# A minibinder against a bacterial HIT-like protein

The starting design was an 88-residue minibinder that sat with its sixth strand paired to a strand of its target, a bacterial HIT-like protein, and its sheet resting against the nearby target helices. Every structure and binding outcome here was computed rather than measured.

Target: MVDCVFCGLPPEATIMENNYFRVIYDRNPVSKGHALIISKRHMRNIFEASAEEMAAMGKLLKQVKEKLDEEYQPDGYNVMANIEAVAGQSVFHMHLHVIPRYLGDNDVLKRIQ

Starting binder: SPIEELYTITVDGVTFTFFREGDTYFVETSSERIRAFLLQDDDGDYVLFLFRIDPEGGANVFVYFFSEDLERNLRRSIEFFMRWVRSQ

A model of the two together, with the target as the first chain:
């Protein structure tokens, strides 16, 4: 899509990818290492994903976690998406937040909502 | 394959009932505002999707993944998710 910020991402923004998804660091991170898993196909949200795309997303999620574990050594993760504007979606191209969490951090998820 | 009822987990008045048919999991909830989806990937790892459904056509989804202790981690994940739901 010509007007979609995620469809137009430069290749150098991509830190990992597979056939169906790419990963970037969020430009407005709520924690160190906050990443996005973004569909390569312009689909509005996760409800439009095929079974094959869901499986590919799950595999990539594990690989992203391994990379972030190595680089940031977080104490845990939140993985989430907001669907439609009423729930907080501001870019209508499917993306899944991968949010490293650290002992003692506070109100991280409030900054996403 | 026969459908097996595995677990029933209730948090904040919402009941999550987990079933298995062969290698496929199904989840029923007692609320139209809370949905769940569970799968097991090729590595044997579980991925749990928890949805808060907005009546105006939106949703929030949280994803949890874990390798073992299915019932304990389902309960823990649901408890964290429902705590977030209460805070909205």
């Amino acid at each position: 899509m010509v007007d979609c910020v995620f469809c137009g991402l430069p290749p150098e923004a991509t830190i990992m990818e597979n056939n169906y998804f790419r990963v970037i660091y969020d430009r407005n991170p709520v924690s160190k290492g906050h990443a996005l898993i973004i569909s390569k196909r312009h689909m509005r949200n996760i409800f439009e994903a095929s079974a094959e795309e869901m499986a590919a997303m799950g595999k990539l999620l594990k690989q992203v976690k391994e990379k972030l574990d190595e680089e940031y050594q977080p104490d845990g993760y939140n993985v989430m998406a907001n669907i439609e504007a009423v729930a907080g979606q501001s870019v209508f191209h499917m993306h899944l937040h991968v949010i490293p969490r650290y002992l003692g951090d506070n109100d991280v998820l409030k900054r996403i909502q | 394959s026969p459908i097996e009822e595995l677990y029933t987990i209730t948090v904040d008045g919402v009941t999550f009932t987990f079933f298995r048919e062969g290698d496929t999991y199904f989840v029923e909830t007692s609320s139209e505002r809370i949905r769940a989806f569970l799968l097991q990937d090729d590595d044997g790892d579980y991925v749990l999707f928890l949805f808060r459904i907005d009546p105006e056509g939106g949703a929030n989804v949280f994803v949890y993944f874990f390798s073992e202790d299915l019932e304990r981690n389902l309960r823990r994940s649901i408890e964290f998710f429902m705590r977030w739901v209460r805070s909205q």

Binder Ala59, Val61 and Val63 made backbone hydrogen bonds with target Ile83, Ala81 and Val79, respectively. The binder's Phe49, Phe51 and Phe65 lay against the helices, while its Asp41, Asp43 and Asp45 formed salt bridges with target Lys62.

## The acidic loop

Carrying Asp43→Glu, the complex in the first round was predicted to be about as stable as the starting one. Both side chains made the salt bridge to target Lys62, so this binder loop seemed indifferent to the extra methylene. The starting sequence remained the working design.

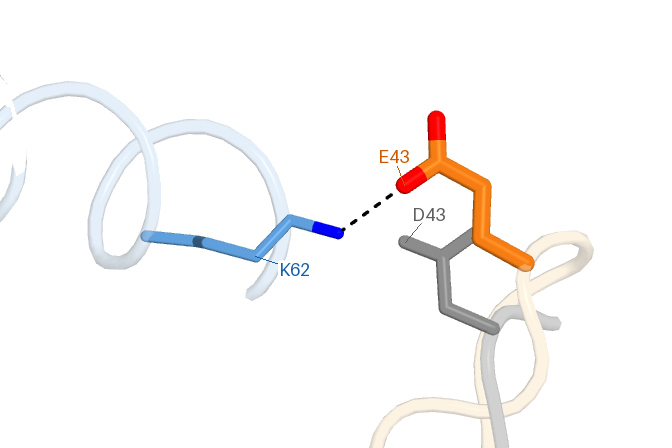
Asp43→Glu beside target Lys62, with the old side chain gray, the new one orange and the target residue blue. Dashes in these pictures mark polar contacts in a single prediction; a bond that most other predictions lack is treated as absent in the text.

## The paired strand and its neighbors

Round two tested Val61→Leu, on the sixth strand, and gave a binder predicted to be tighter than the working design. Leucine kept valine's backbone hydrogen bond and packing with target Ala81 and also reached target Ile46, while binder Phe51 gained contact with target Ile83. The longer aliphatic chain probably filled this hydrophobic space better, and it was carried forward.

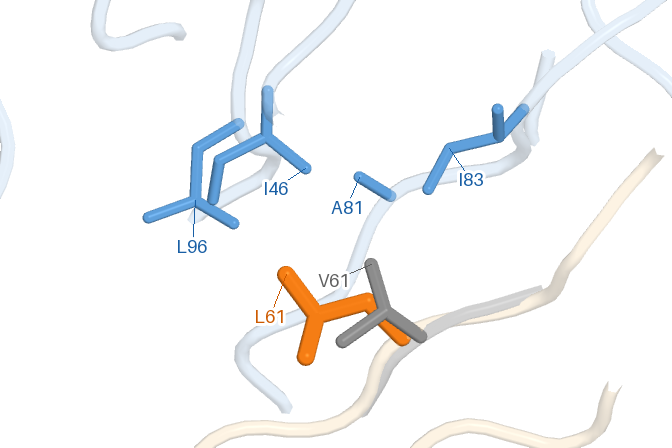
Val61→Leu among target Ile46, Ala81, Ile83 and Leu96.

Following Asp54→Ser, on the fifth strand, the complex showed improved predicted binding. Aspartate had rested against target Val86, whereas serine only grazed it. No new contact explained the gain, though taking a charge away from a nonpolar side chain may have helped. Ser54 joined the working design.

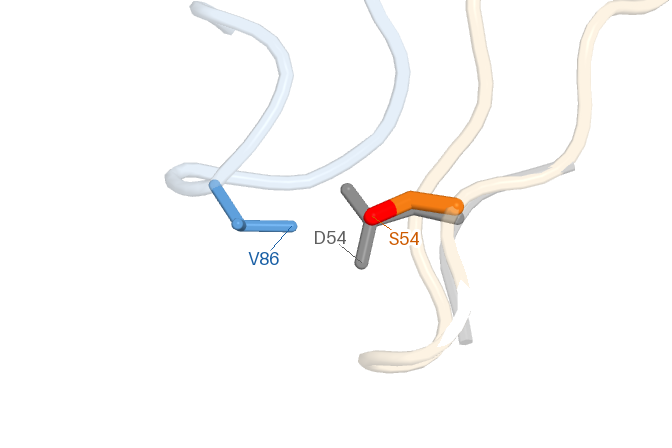
Asp54→Ser next to target Val86.

The Phe51→Asp variant showed greatly reduced binding in the predictions. The fifth-strand ring had covered target Ile46, Phe47 and Ile83, and with aspartate the binder could not be placed reliably. A small carboxylate would presumably give up that packing and be costly to bury there. Phe51 stayed.

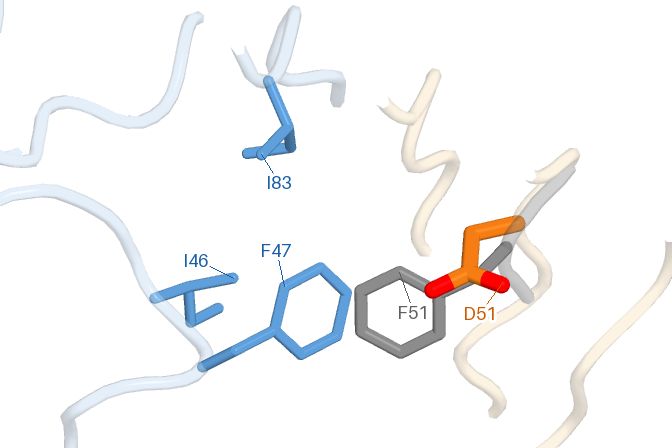
Phe51→Asp with target Ile46, Phe47 and Ile83.

When Ala59→Leu was modeled, the complex was strongly destabilized. On the sixth strand, alanine had nestled against target Phe47 and Ile83 while hydrogen bonding to the Ile83 backbone. Leucine yielded no trustworthy arrangement, perhaps because its bulk kept the strands apart, and it was dropped.

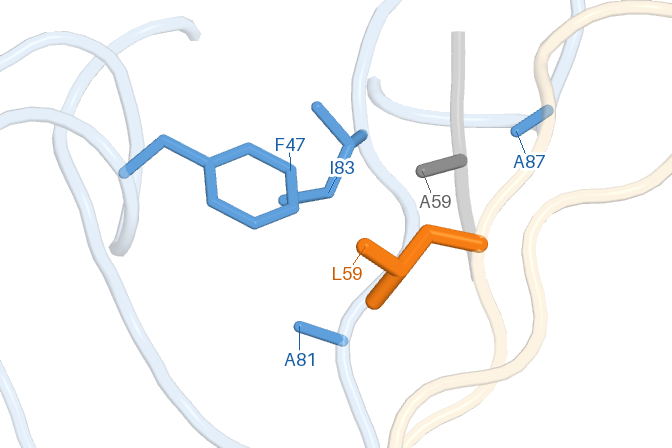
Ala59→Leu with target Phe47, Ala81, Ile83 and Ala87.

Carrying Leu61→Phe, the modeled complex appeared far less stable than the working design. Leucine had fitted against target Ile46 and Ala81, but with phenylalanine the binder's position became uncertain. The space that accepted leucine was probably the wrong shape for a broad, rigid ring, and Leu61 was retained.

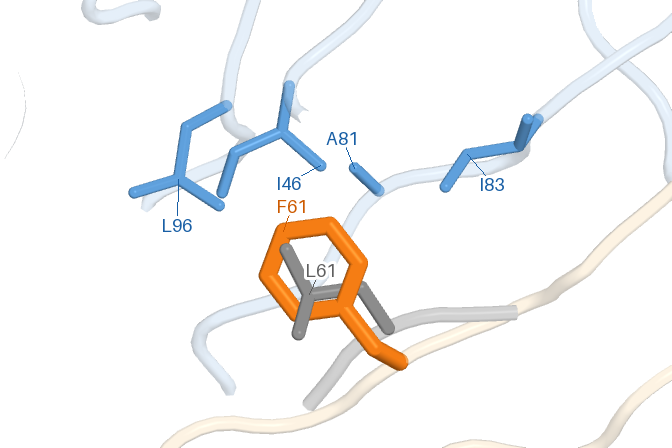
Leu61→Phe among target Ile46, Ala81, Ile83 and Leu96.

Round seven examined Ala59→Glu, and the result was a much looser predicted binder. Alanine's close fit against target Phe47 and Ile83 gave way to a model too uncertain to interpret. Burying a charge may have hurt, but leucine had also fared badly here, making size the likelier common cause. Alanine stayed.

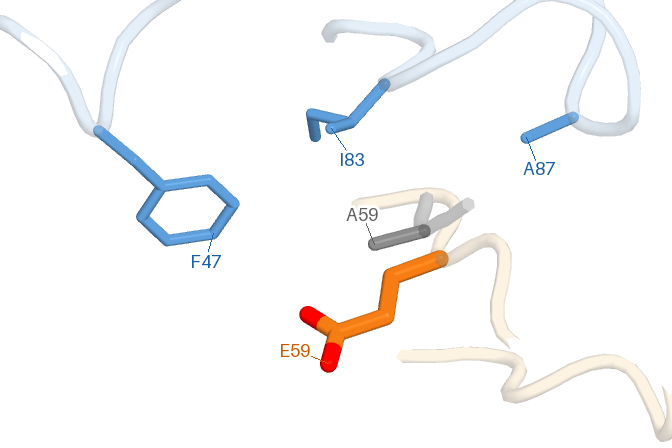
Ala59→Glu near target Phe47, Ile83 and Ala87.

Following Phe62→Leu, also on the sixth strand, predicted binding was severely impaired. Both residues lay against target Met80, so the contacts did not explain the loss. An aromatic face may simply suit methionine better than a branched chain does. The working design kept Phe62.

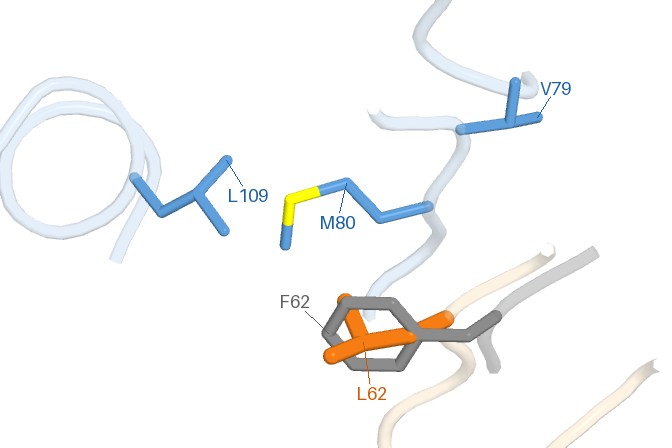
Phe62→Leu with target Val79, Met80 and Leu109.

The Gly58→Arg variant showed reduced predicted binding and was set aside. This sixth-strand glycine had only brushed target Ile83, Glu84, Val86 and Ala87. Arginine met target Met80 and hydrogen bonded to the backbone of target Leu109 and Ile112, with the binder sitting differently. Binder Arg35, Phe37 and Ile53 now touched target Phe47, but binder Phe49, Phe51 and Glu56 lost target Ile46, Ile83 and Val86, respectively. The new contacts apparently did not repay the displacement.

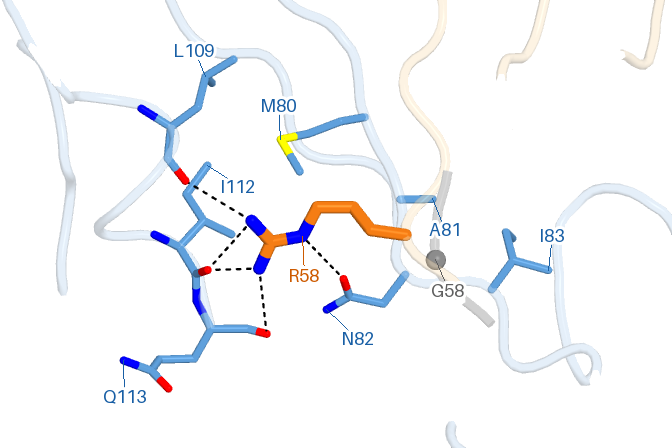
Gly58→Arg, with the old binder laid onto the new pose, near target Met80, Ile83, Leu109 and Ile112.

## The sheet against the target helix

When Val47→Phe was modeled on the binder's fifth strand, the complex was greatly stabilized. Valine had scarcely reached target Gly58, whereas the ring settled against both that residue and target Lys62. Glycine leaves a hollow on a helix surface, which phenylalanine plausibly filled. Binder Ala59 lost contact with target Phe47, and binder Val63 with target Leu96, but the change was carried forward.

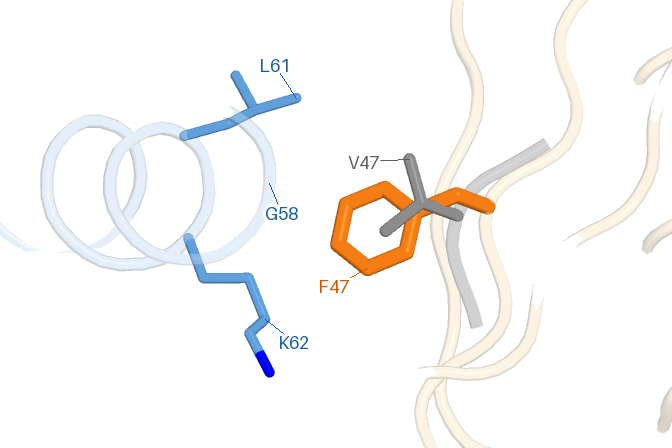
Binder Val47→Phe facing target Gly58, Leu61 and Lys62.

## Along the sixth strand

Carrying Gly57→Tyr, the computed complex appeared about as stable as the working design. Glycine had just grazed target Glu84, and tyrosine made only glancing contact with target Ile83 and Glu84, while binder Glu56 left target Val86. The ring seemed to have little to rest on and was not adopted.

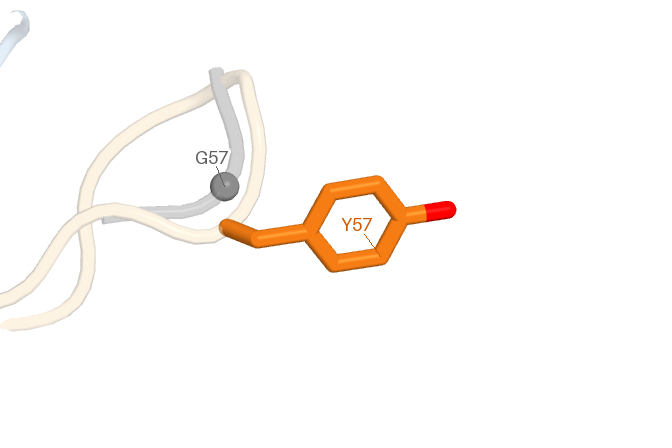
Gly57→Tyr, with no target residue close enough to be drawn.

Round twelve evaluated Leu61→Met, and the binder was predicted to be about as tight as the working design. Methionine kept the contact with target Ile46 and the backbone hydrogen bond to target Ala81, though it no longer packed against the latter. The site seemed to prefer a nonaromatic, hydrophobic chain longer than valine. Leucine stayed.

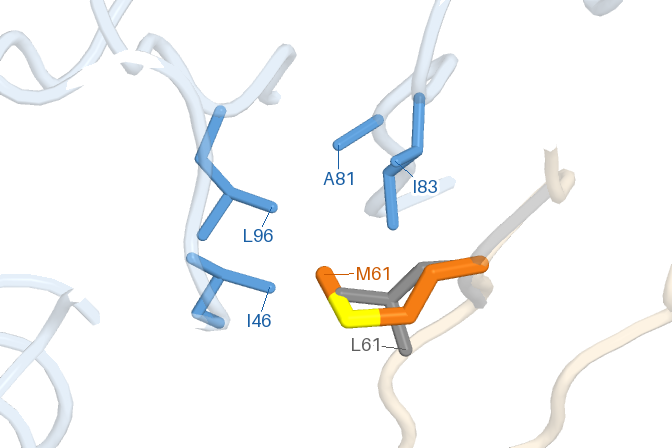
Leu61→Met among target Ile46, Ala81, Ile83 and Leu96.

## The helical face of the target

Following Phe47→Tyr in the binder, the complex showed impaired predicted binding. Tyrosine still lay against target Gly58 and Lys62 and added a hydrogen bond to the Gly58 backbone, but binder Asp45 lost its packing against that lysine. The bond may not have compensated for that loss and for stripping water from the hydroxyl. Phenylalanine was retained.

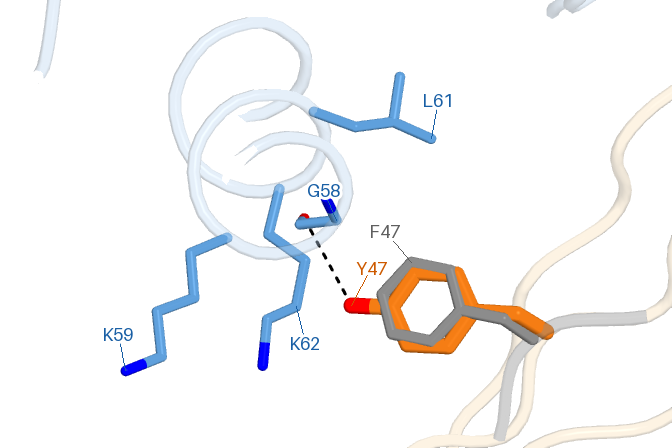
Binder Phe47→Tyr with target Gly58, Lys59, Leu61 and Lys62.

The Phe51→Trp variant showed essentially unchanged predicted binding. Tryptophan held on to target Phe47 but not Ile83. Binder Leu61 traded its packing against target Ala81 for target Phe47, binder Phe47 reached target Leu61, and binder Val63 regained target Leu96. Gains and losses seemed to cancel, suggesting that either aromatic could supply the nonpolar surface aspartate had lacked. Phe51 remained.

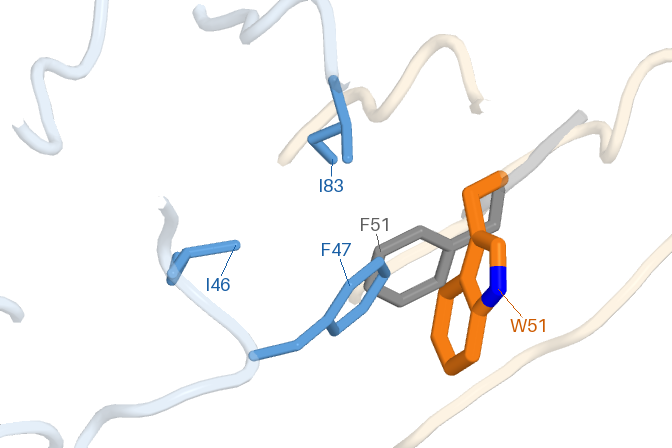
Phe51→Trp with target Ile46, Phe47 and Ile83.

When Asp45→Leu was modeled on the fifth strand, the complex was sharply destabilized. Leucine touched target Lys62 as aspartate had, but could not form the salt bridge. Binder Phe65 also lost that lysine, although binder Ala59 recovered target Phe47. The missing charge pair was the likeliest cause, and Asp45 was kept.

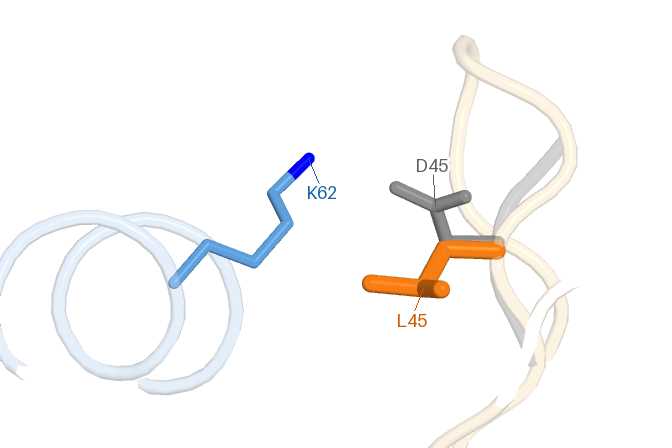
Asp45→Leu beside target Lys62.

Carrying Phe65→Ile, the modeled complex appeared less stable than the working design. From the sixth strand, the ring had spanned target Leu61, Lys62 and Lys65, while isoleucine reached only the leucine. It was probably too short to cover the lysines' aliphatic stems, and it was not carried forward.

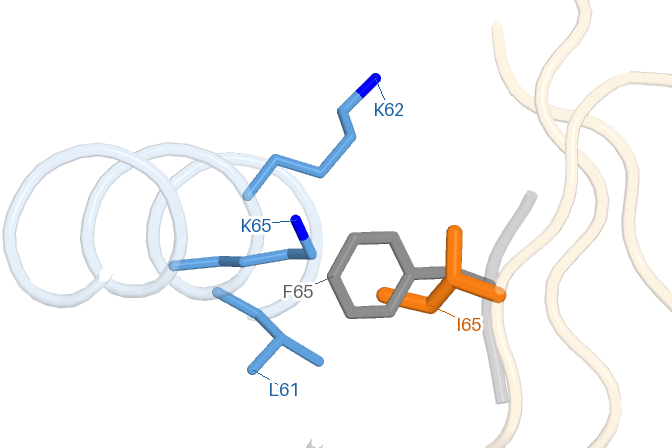
Phe65→Ile facing target Leu61, Lys62 and Lys65.

## The interface as a whole

The best design combined Val47→Phe, Asp54→Ser and Val61→Leu. It ranked far above the start, and its interface was predicted with confidence.

Final binder: SPIEELYTITVDGVTFTFFREGDTYFVETSSERIRAFLLQDDDGDYFLFLFRISPEGGANLFVYFFSEDLERNLRRSIEFFMRWVRSQ

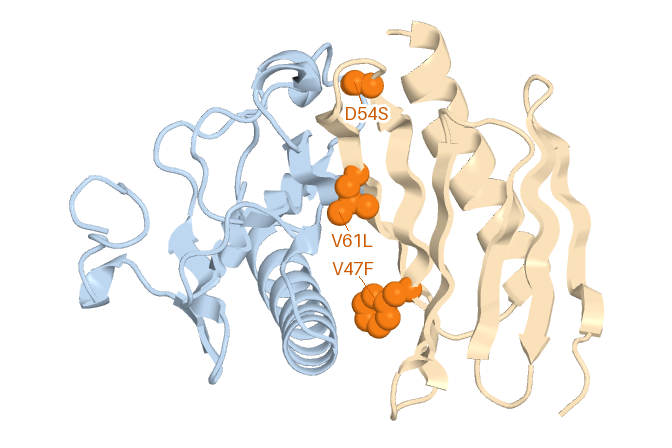
The final complex, with the target pale blue, the binder pale orange and the side chains that differ from the start as orange spheres.

The predictions favored a binder that paired with the target's strand through the backbone of positions 59, 61 and 63. Along that edge, they preferred alanine to bulkier residues at 59, leucine or methionine to valine or phenylalanine at 61, and glycine to arginine at 58. At binder position 54, near target Val86, serine did better than aspartate.

Around the pairing, the models favored aromatic binder residues: phenylalanine at 47 over target Gly58, phenylalanine or tryptophan at 51 against target Phe47, and phenylalanine at 62 and 65 against target Met80 and the helix, respectively. They also favored an acid at binder position 45 facing target Lys62, with either acid serving at 43. They argued against crowding the paired strand, putting an acid into the hydrophobic patch, adding a hydroxyl to the binder's ring at 47, and replacing the rings at 62 and 65 or the charge at 45 with aliphatic chains.